Engineer: A tyrosine on one helix of our target, a LuxR family transcriptional regulator from Rubrobacter taiwanensis, sits among several antibody side chains. The target sequence is: MSTEQALEYALSEEEPPPPPEPRRAPDYLTRREREVATLAAQGFTNHRIAAELSISEYTVANHLRSILKKLGLRSRAQIPSRL

The starting Fv, with heavy (HC) and light (LC) variable domains, is: VH: QVQLVQSGAEVKKPGASVKVSCKASGYNFTKYYLHWVRQAPGQGLEWMGWISPNGSEKNFAQIFQGRVTLTRDTSISTAYMDLNRLKSDDTAVYYCARLGQDFEENFPLGMDVWGAGTTVTVSS VL: DIQMTQSPSSLSASVGDRVTITCQASQDIGENVNWYQQQPGKAPKLLIYDADTLHTGVPSRFSGSGSGTDFTFTISSLQPEDIGTYYCQQNYEGVTFGGGTKLEIK

Analyst: That is target Tyr58, which HC Tyr33, His35, Trp50, Leu99 and Pro108 surround. Nearby target residues Arg65 and Lys69 face acidic LC side chains. Numbering is sequential along each chain, and residues without HC or LC belong to the target. All structures and binding changes here are computed by a model, not measured.

Engineer: What does HC Tyr33Ile/LC Tyr92His do? HC Tyr33 rests against Tyr58, while LC Tyr92 hydrogen-bonds to Thr30 and touches His63.

Analyst: Predicted affinity falls sharply. The model cannot place the complex reliably, so contacts offer no explanation. The starting design remains the parent.

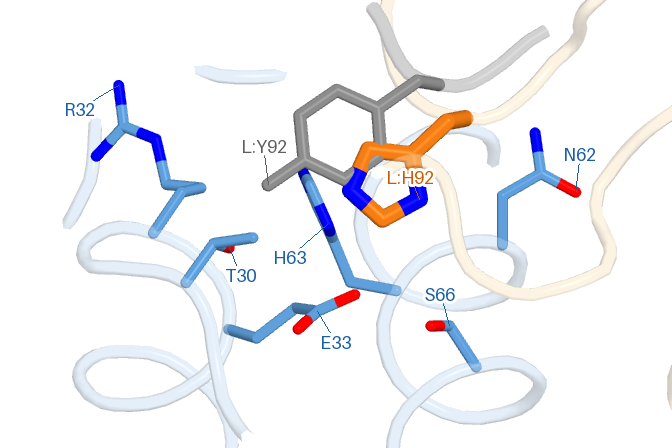
LC Tyr92His near target Thr30 and His63, with the old side chain gray, the new one orange and target residues blue. Throughout, dashed lines are the polar contacts of just the one model drawn; some don't hold up in repeat predictions, and the text doesn't count them.

Engineer: And HC Leu99Asp/LC Val95Pro? In CDR-H3, HC Leu99 lies against Tyr58, which LC Val95 only grazes.

Analyst: Predicted affinity rises greatly, and this becomes the parent. HC Asp99 keeps the contact and adds a hydrogen bond, probably because a carboxylate suits the tyrosine hydroxyl. LC Pro95 stays peripheral, though it may help by stiffening its loop.

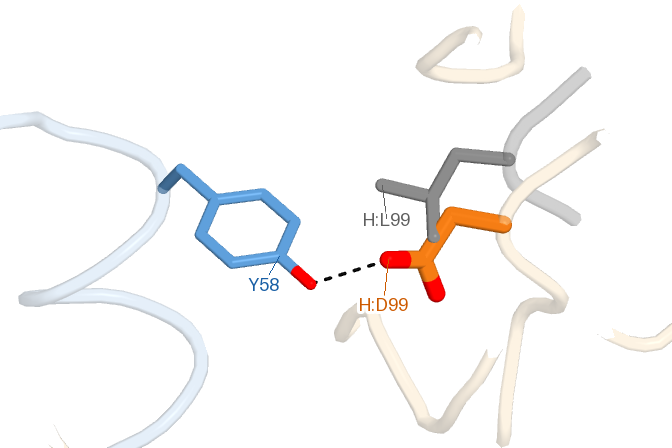
HC Leu99Asp beside target Tyr58.

Engineer: What about HC Asp99Val/Asp102Glu with LC Asn91Met? HC Asp99 bonds to Tyr58, HC Asp102 brushes Arg65, and LC Asn91 hydrogen-bonds to Tyr58 and Asn62.

Analyst: The design is far less likely to bind, by the model. HC Val99 and LC Met91 make only faint contact, as does HC Glu102, now near Tyr9. Removing polar partners from Tyr58 and Asn62 is the likely cost.

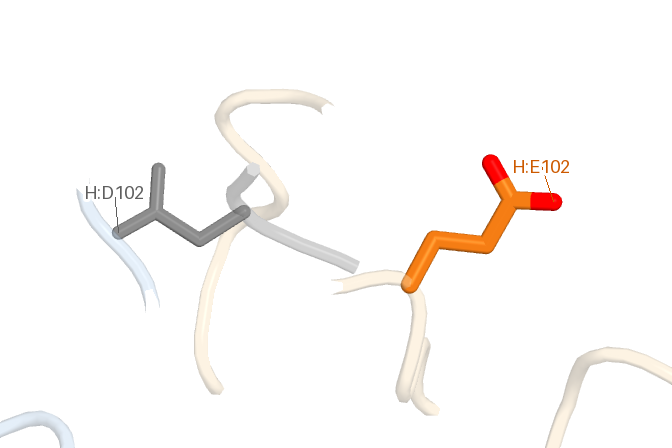
HC Asp102Glu, with the old binder overlaid on the new pose and no target residue close enough to draw.

Engineer: How does HC Lys58Thr/Glu105Tyr fare? HC Lys58 has no lasting contact, and HC Glu105 skims Ser75 and Arg76.

Analyst: Predicted affinity holds about level, so the parent stays. HC Thr58 remains out of contact, but HC Tyr105 meets Leu68 and Arg74 and hydrogen-bonds to the Leu73 backbone. Those contacts don't explain the flat result.

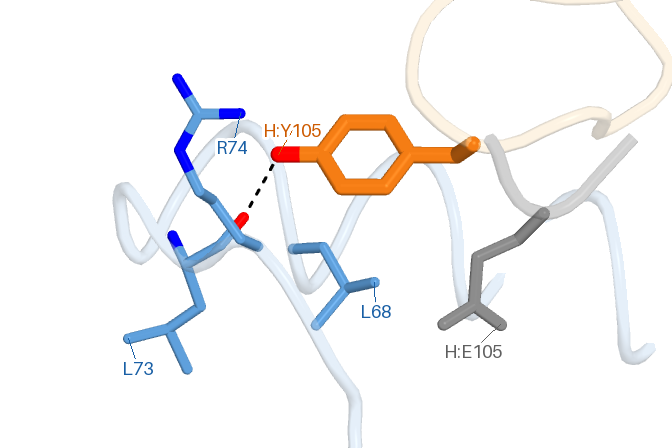
HC Glu105Tyr with target Leu68, Leu73 and Arg74, the old binder overlaid on the new pose.

Engineer: Take HC Phe107Lys/LC Glu93Gln. HC Phe107 covers Ala61, Leu64, Arg65 and Leu68. LC Glu93 forms a salt bridge with Arg32 and contacts Thr59 and His63.

Analyst: There is a steep fall in predicted affinity. HC Lys107 only grazes Arg65, and LC Gln93 hardly reaches Thr59. A positive charge probably suits neither the greasy patch nor its arginine, and the lost salt bridge may add to that.

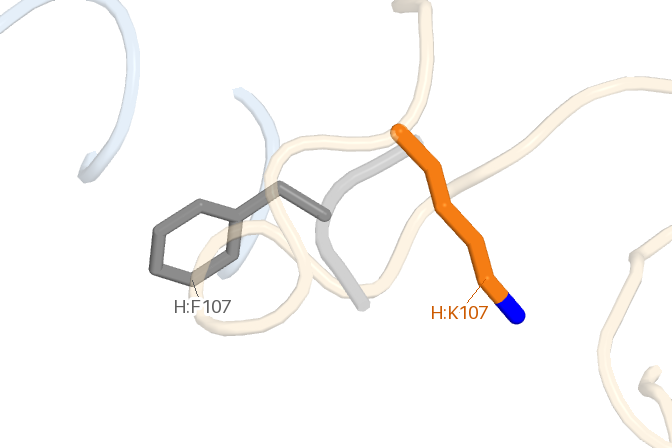
HC Phe107Lys, with the old binder overlaid on the new pose and no target residue near enough to show.

Engineer: In CDR-L2, LC Asp50 pairs with Arg65 and Lys69, and LC Thr53 hydrogen-bonds to Lys69. What happens with LC Asp50Thr/Thr53Ile?

Analyst: Predicted affinity falls. LC Thr50 manages a hydrogen bond to Arg65, but both new residues merely lean on Lys69. Neutral contact seems a poor substitute for charge pairing here.

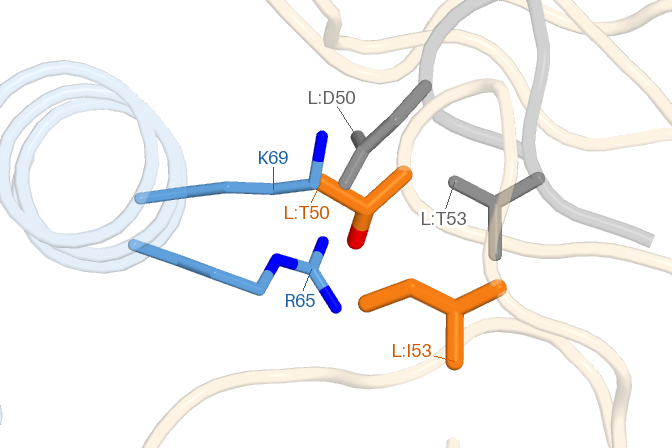
LC Asp50Thr/Thr53Ile facing target Arg65 and Lys69.

Engineer: And HC Asp102Pro/LC Thr53Asn, changing the light touch on Arg65 and that hydrogen bond to Lys69?

Analyst: By the model, it is less likely to bind. HC Pro102 settles against Tyr58, Ala61 and Asn62 and makes a backbone bond to Arg65, but HC Phe107 leaves Ala61 and Leu64. The loop apparently rearranges at a cost, while LC Asn53 almost loses Lys69.

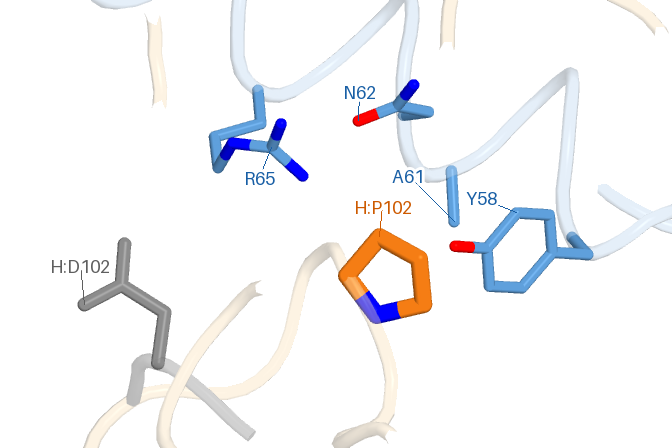
HC Asp102Pro with target Tyr58, Ala61, Asn62 and Arg65, the old binder overlaid on the new pose.

Engineer: Consider HC Tyr33His/Asp102Gly with LC Asp50Val. The old residues respectively flank Tyr58, brush Arg65, and pair with Arg65 and Lys69.

Analyst: Predicted affinity falls a long way. HC His33 still meets Tyr58, and HC Gly102 has no steady partner. LC Val50 touches both basic residues without balancing their charge, a plausible cause, although the HC swaps may contribute.

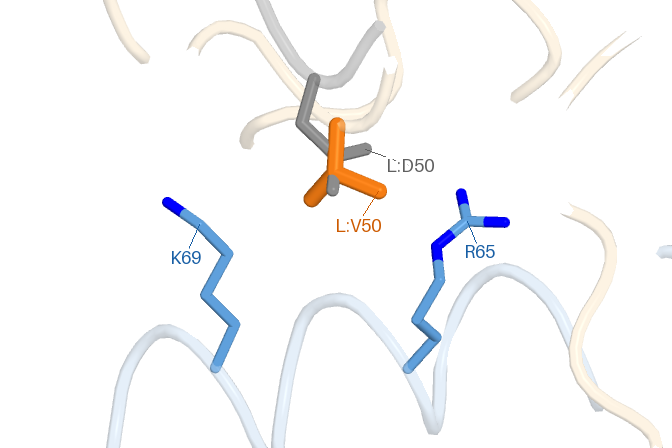
LC Asp50Val beside target Arg65 and Lys69.

Engineer: What of HC Glu105Tyr/LC Gly94Ile? HC Glu105 skims Ser75 and Arg76, and LC Gly94 is just within reach of Thr59.

Analyst: Predicted affinity rises, giving a new parent. HC Tyr105 again reaches Leu68, Arg74 and the Leu73 backbone. LC Ile94 has no stable contact, and LC Glu93 loses its bridge to Arg32. Since the same tyrosine gave no net gain alongside HC Lys58Thr, the companion swaps seem to matter, for reasons the contacts leave unclear.

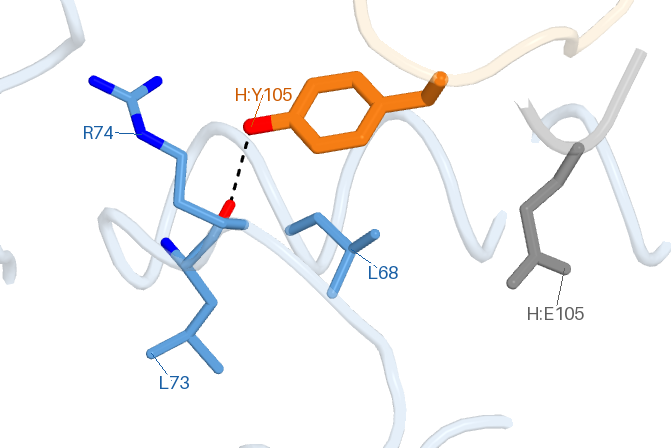
HC Glu105Tyr near target Leu68, Leu73 and Arg74, the old binder overlaid on the new pose.

Engineer: How about HC Phe107Tyr/LC Ile29Asn? HC Phe107 spans the patch from Ala61 to Leu68, and LC Ile29 grazes Thr30.

Analyst: Predicted affinity is essentially unchanged, and the parent is kept. HC Tyr107 retains Ala61, Leu64 and Arg65 but not Leu68, while LC Asn29 is out of contact. The patch appears to tolerate a ring with a hydroxyl.

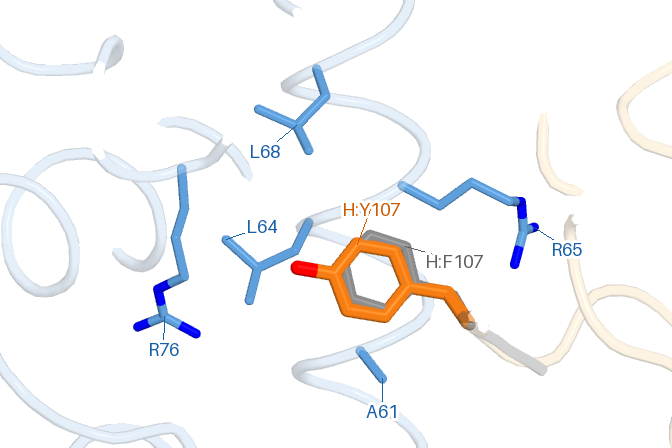
HC Phe107Tyr against target Ala61, Leu64, Arg65 and Leu68.

Engineer: Then HC Trp50Gln/Glu104Tyr with LC Tyr92Leu? HC Trp50 touches Ser56 and Tyr58, and HC Glu104 pairs with Arg74. LC Tyr92 lies along Thr30, Arg32 and His63, bonding to Thr30 and, through backbone, His63.

Analyst: This design is less likely to bind, by the model. The pose moves, with HC Tyr104 lying along Pro17 to Pro20. HC Gln50 keeps only Tyr58, and LC Leu92 only His63. The proline contacts apparently cannot repay the lost aromatic surface and polar bonds.

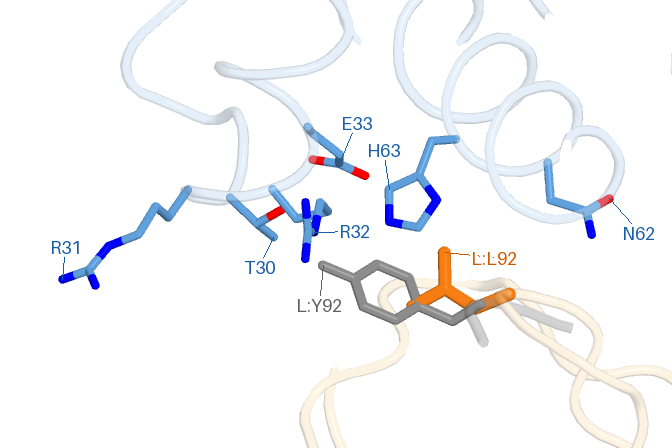
LC Tyr92Leu near target Thr30, Arg32 and His63.

Engineer: And HC Phe103Leu/Phe107Gly with LC Tyr92His? HC Phe103 has no steady partner, HC Phe107 covers the Leu64 patch, and LC Tyr92 holds Thr30, Arg32 and His63.

Analyst: Predicted affinity falls heavily. The binder shifts, HC Leu103 stays unengaged, and HC Gly107 offers only a backbone bond to Arg65. LC His92 still touches Thr30 and His63 but loses the Thr30 hydrogen bond. Both that and the uncovered patch probably count.

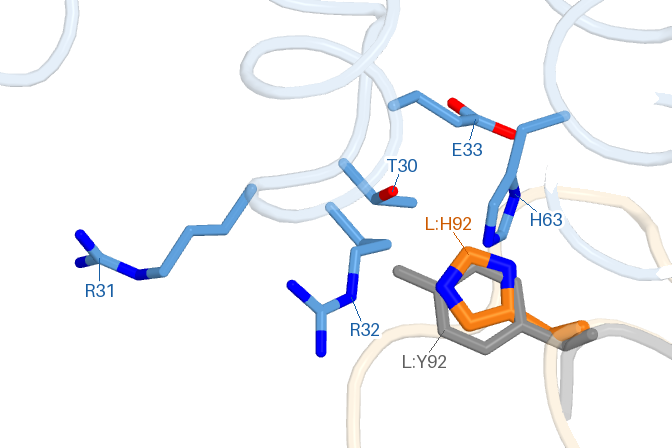
LC Tyr92His with target Thr30, Arg32 and His63.

Engineer: What does HC Phe107Leu/LC Tyr92Val do to those same holds around Leu64 and Thr30?

Analyst: The model makes it much less likely to bind. HC Leu107 reaches only Leu64 and Arg65, and LC Val92 only His63. Valine lacks tyrosine's reach and hydroxyl, but this pair alone cannot divide the blame.

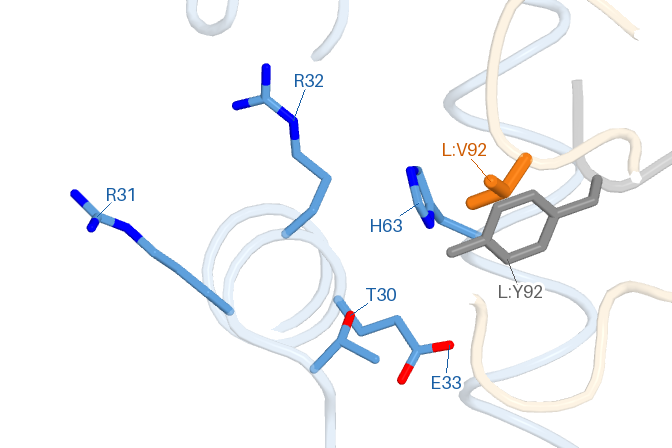
LC Tyr92Val near target Thr30, Arg32 and His63.

Engineer: HC Leu109 brushes Arg65, and LC Asp52 forms a salt bridge with Lys69. What about HC Leu109Ser/LC Asp52Thr?

Analyst: Predicted affinity falls. HC Ser109 hydrogen-bonds to Arg65 and LC Thr52 to Lys69, but the pose changes and HC Pro108 leaves Tyr58 and Ala61. The new bonds seem not to offset the lost packing and charge pair.

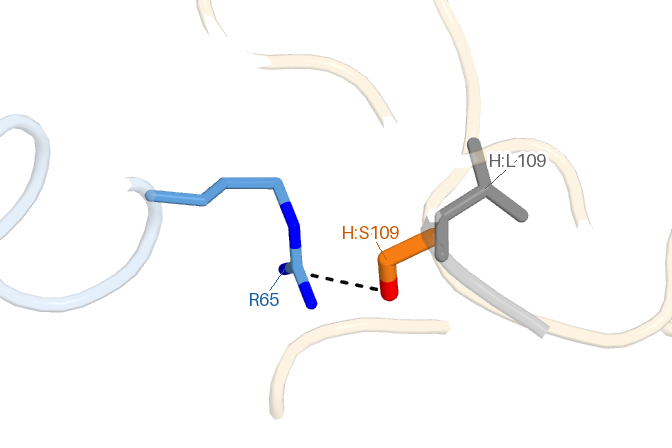
HC Leu109Ser beside target Arg65.

Engineer: Now HC Asp102Tyr/Tyr105Ile/Pro108Asp. HC Asp102 grazes Arg65, and HC Tyr105 holds Leu68, Leu73 and Arg74. HC Pro108 sits against Tyr58 and Ala61, with a backbone bond to Arg65.

Analyst: The fall in predicted affinity is large. In an altered pose, HC Asp108 pairs with Arg65, while HC Tyr102 meets distant Leu7 and HC Ile105 just brushes it. The salt bridge probably cannot replace the loop's snug fit along the helix.

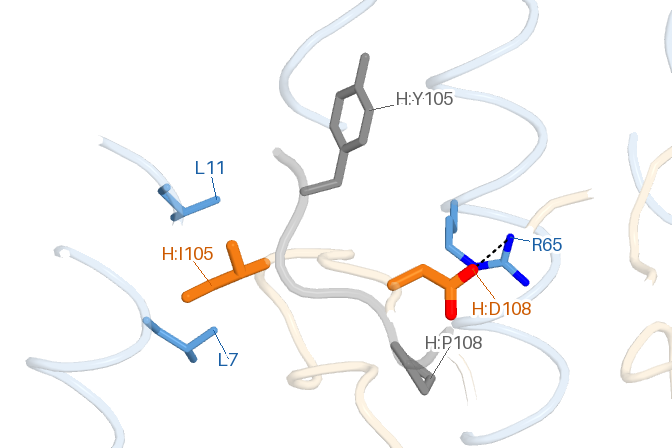
HC Pro108Asp/Tyr105Ile with target Leu7, Leu11 and Arg65, the old binder overlaid on the new pose.

Engineer: And HC Gln101Asp/Phe107Leu with LC Asn32Gln? HC Gln101 has no regular contact, HC Phe107 covers the Leu64 patch, and LC Asn32 hydrogen-bonds to Ser66.

Analyst: It is more likely to bind, by the model, and becomes the parent. The longer LC Gln32 hydrogen-bonds to Glu33 and His63, a plausible source of the gain. HC Asp101 stays out of contact, and HC Leu107 covers Ala61, Leu64 and Arg65. With leucine acceptable here, its earlier poor showing points toward LC Tyr92Val.

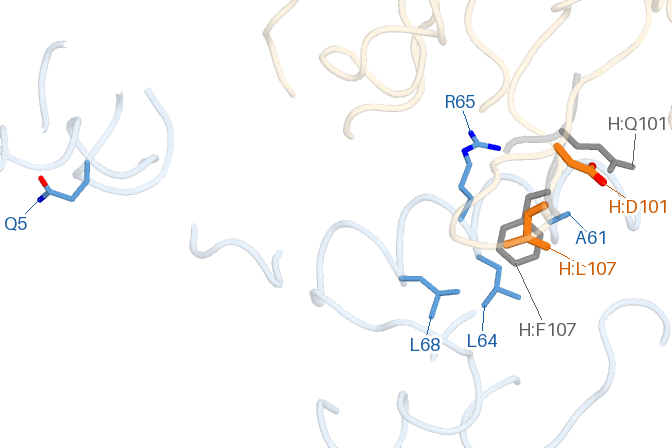
HC Phe107Leu/Gln101Asp with target Gln5, Ala61, Leu64, Arg65 and Leu68.

Engineer: What follows from HC Asp102Leu with LC Thr53Ile/Pro95Asn? The old residues respectively graze Arg65, hydrogen-bond to Lys69 and skim Tyr58.

Analyst: Predicted affinity falls. HC Leu102 rests on Arg65, LC Ile53 touches Lys69 without bonding, and LC Asn95 stays peripheral. HC His35 also loses its hydrogen bond to Tyr58. Trading polar bonds for simple contact may be the problem.

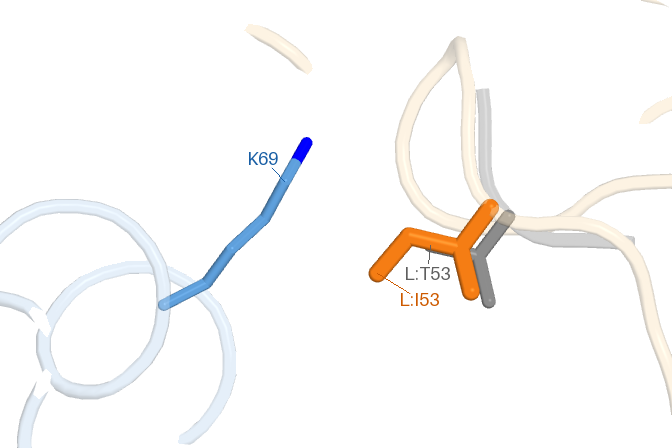
LC Thr53Ile beside target Lys69.

Engineer: How does HC Asp99Leu/Tyr105Glu fare? HC Asp99 bonds to Tyr58, while HC Tyr105 contacts Leu68, Lys69, Arg74 and the Leu73 backbone.

Analyst: Predicted affinity falls steeply with these starting residues restored. HC Leu99 touches Tyr58 without bonding, HC His35 loses its bond there too, and HC Glu105 meets only Ser75. This supports the value of the aspartate and tyrosine together, without separating them.

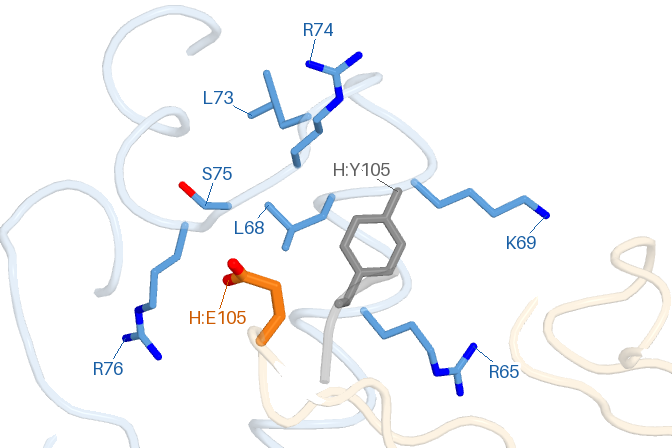
HC Tyr105Glu near target Leu68, Lys69, Leu73, Arg74 and Ser75.

Engineer: Which design is best overall?

Analyst: The current parent, carrying HC Leu99Asp/Gln101Asp/Glu105Tyr/Phe107Leu and LC Asn32Gln/Gly94Ile/Val95Pro. Its predicted affinity is far above the start's, and its interface is modelled with confidence. Its sequence is: VH: QVQLVQSGAEVKKPGASVKVSCKASGYNFTKYYLHWVRQAPGQGLEWMGWISPNGSEKNFAQIFQGRVTLTRDTSISTAYMDLNRLKSDDTAVYYCARDGDDFEYNLPLGMDVWGAGTTVTVSS VL: DIQMTQSPSSLSASVGDRVTITCQASQDIGEQVNWYQQQPGKAPKLLIYDADTLHTGVPSRFSGSGSGTDFTFTISSLQPEDIGTYYCQQNYEIPTFGGGTKLEIK

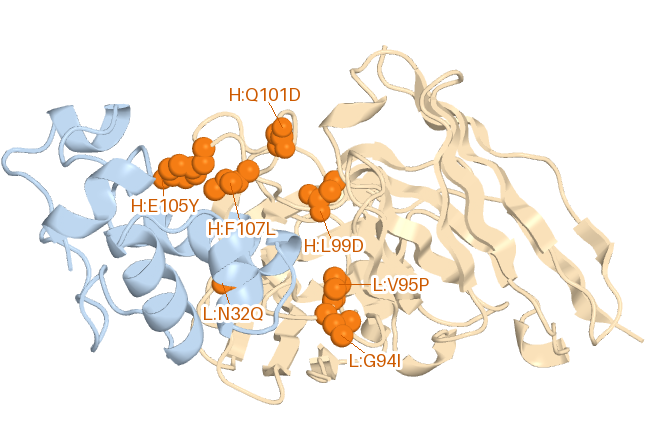
The whole final complex, with the target pale blue, the binder pale orange and side chains that differ from the start as orange spheres.

Engineer: So what does this target want?

Analyst: The predictions favor enclosing Tyr58 with HC Tyr33, Trp50 and Pro108, while HC Asp99 and His35 supply hydrogen bonds. The patch at Ala61 and Leu64 suits a sizeable uncharged residue at HC 107, whether phenylalanine, tyrosine or leucine, and HC Tyr105 extends coverage to Leu68 and Arg74. Arg65 and Lys69 favor acidic LC Asp50 and Asp52, with polar LC Thr53. LC Tyr92, Gln32 and Asn91 provide hydrogen bonds around Thr30, Glu33, Asn62 and His63.

Since the swaps come in groups, individual roles remain inferences. Still, the predictions argue against shrinking LC Tyr92, putting lysine or glycine at HC 107, neutralizing the CDR-L2 acids, or gaining a new contact at the price of moving CDR-H3 off the helix.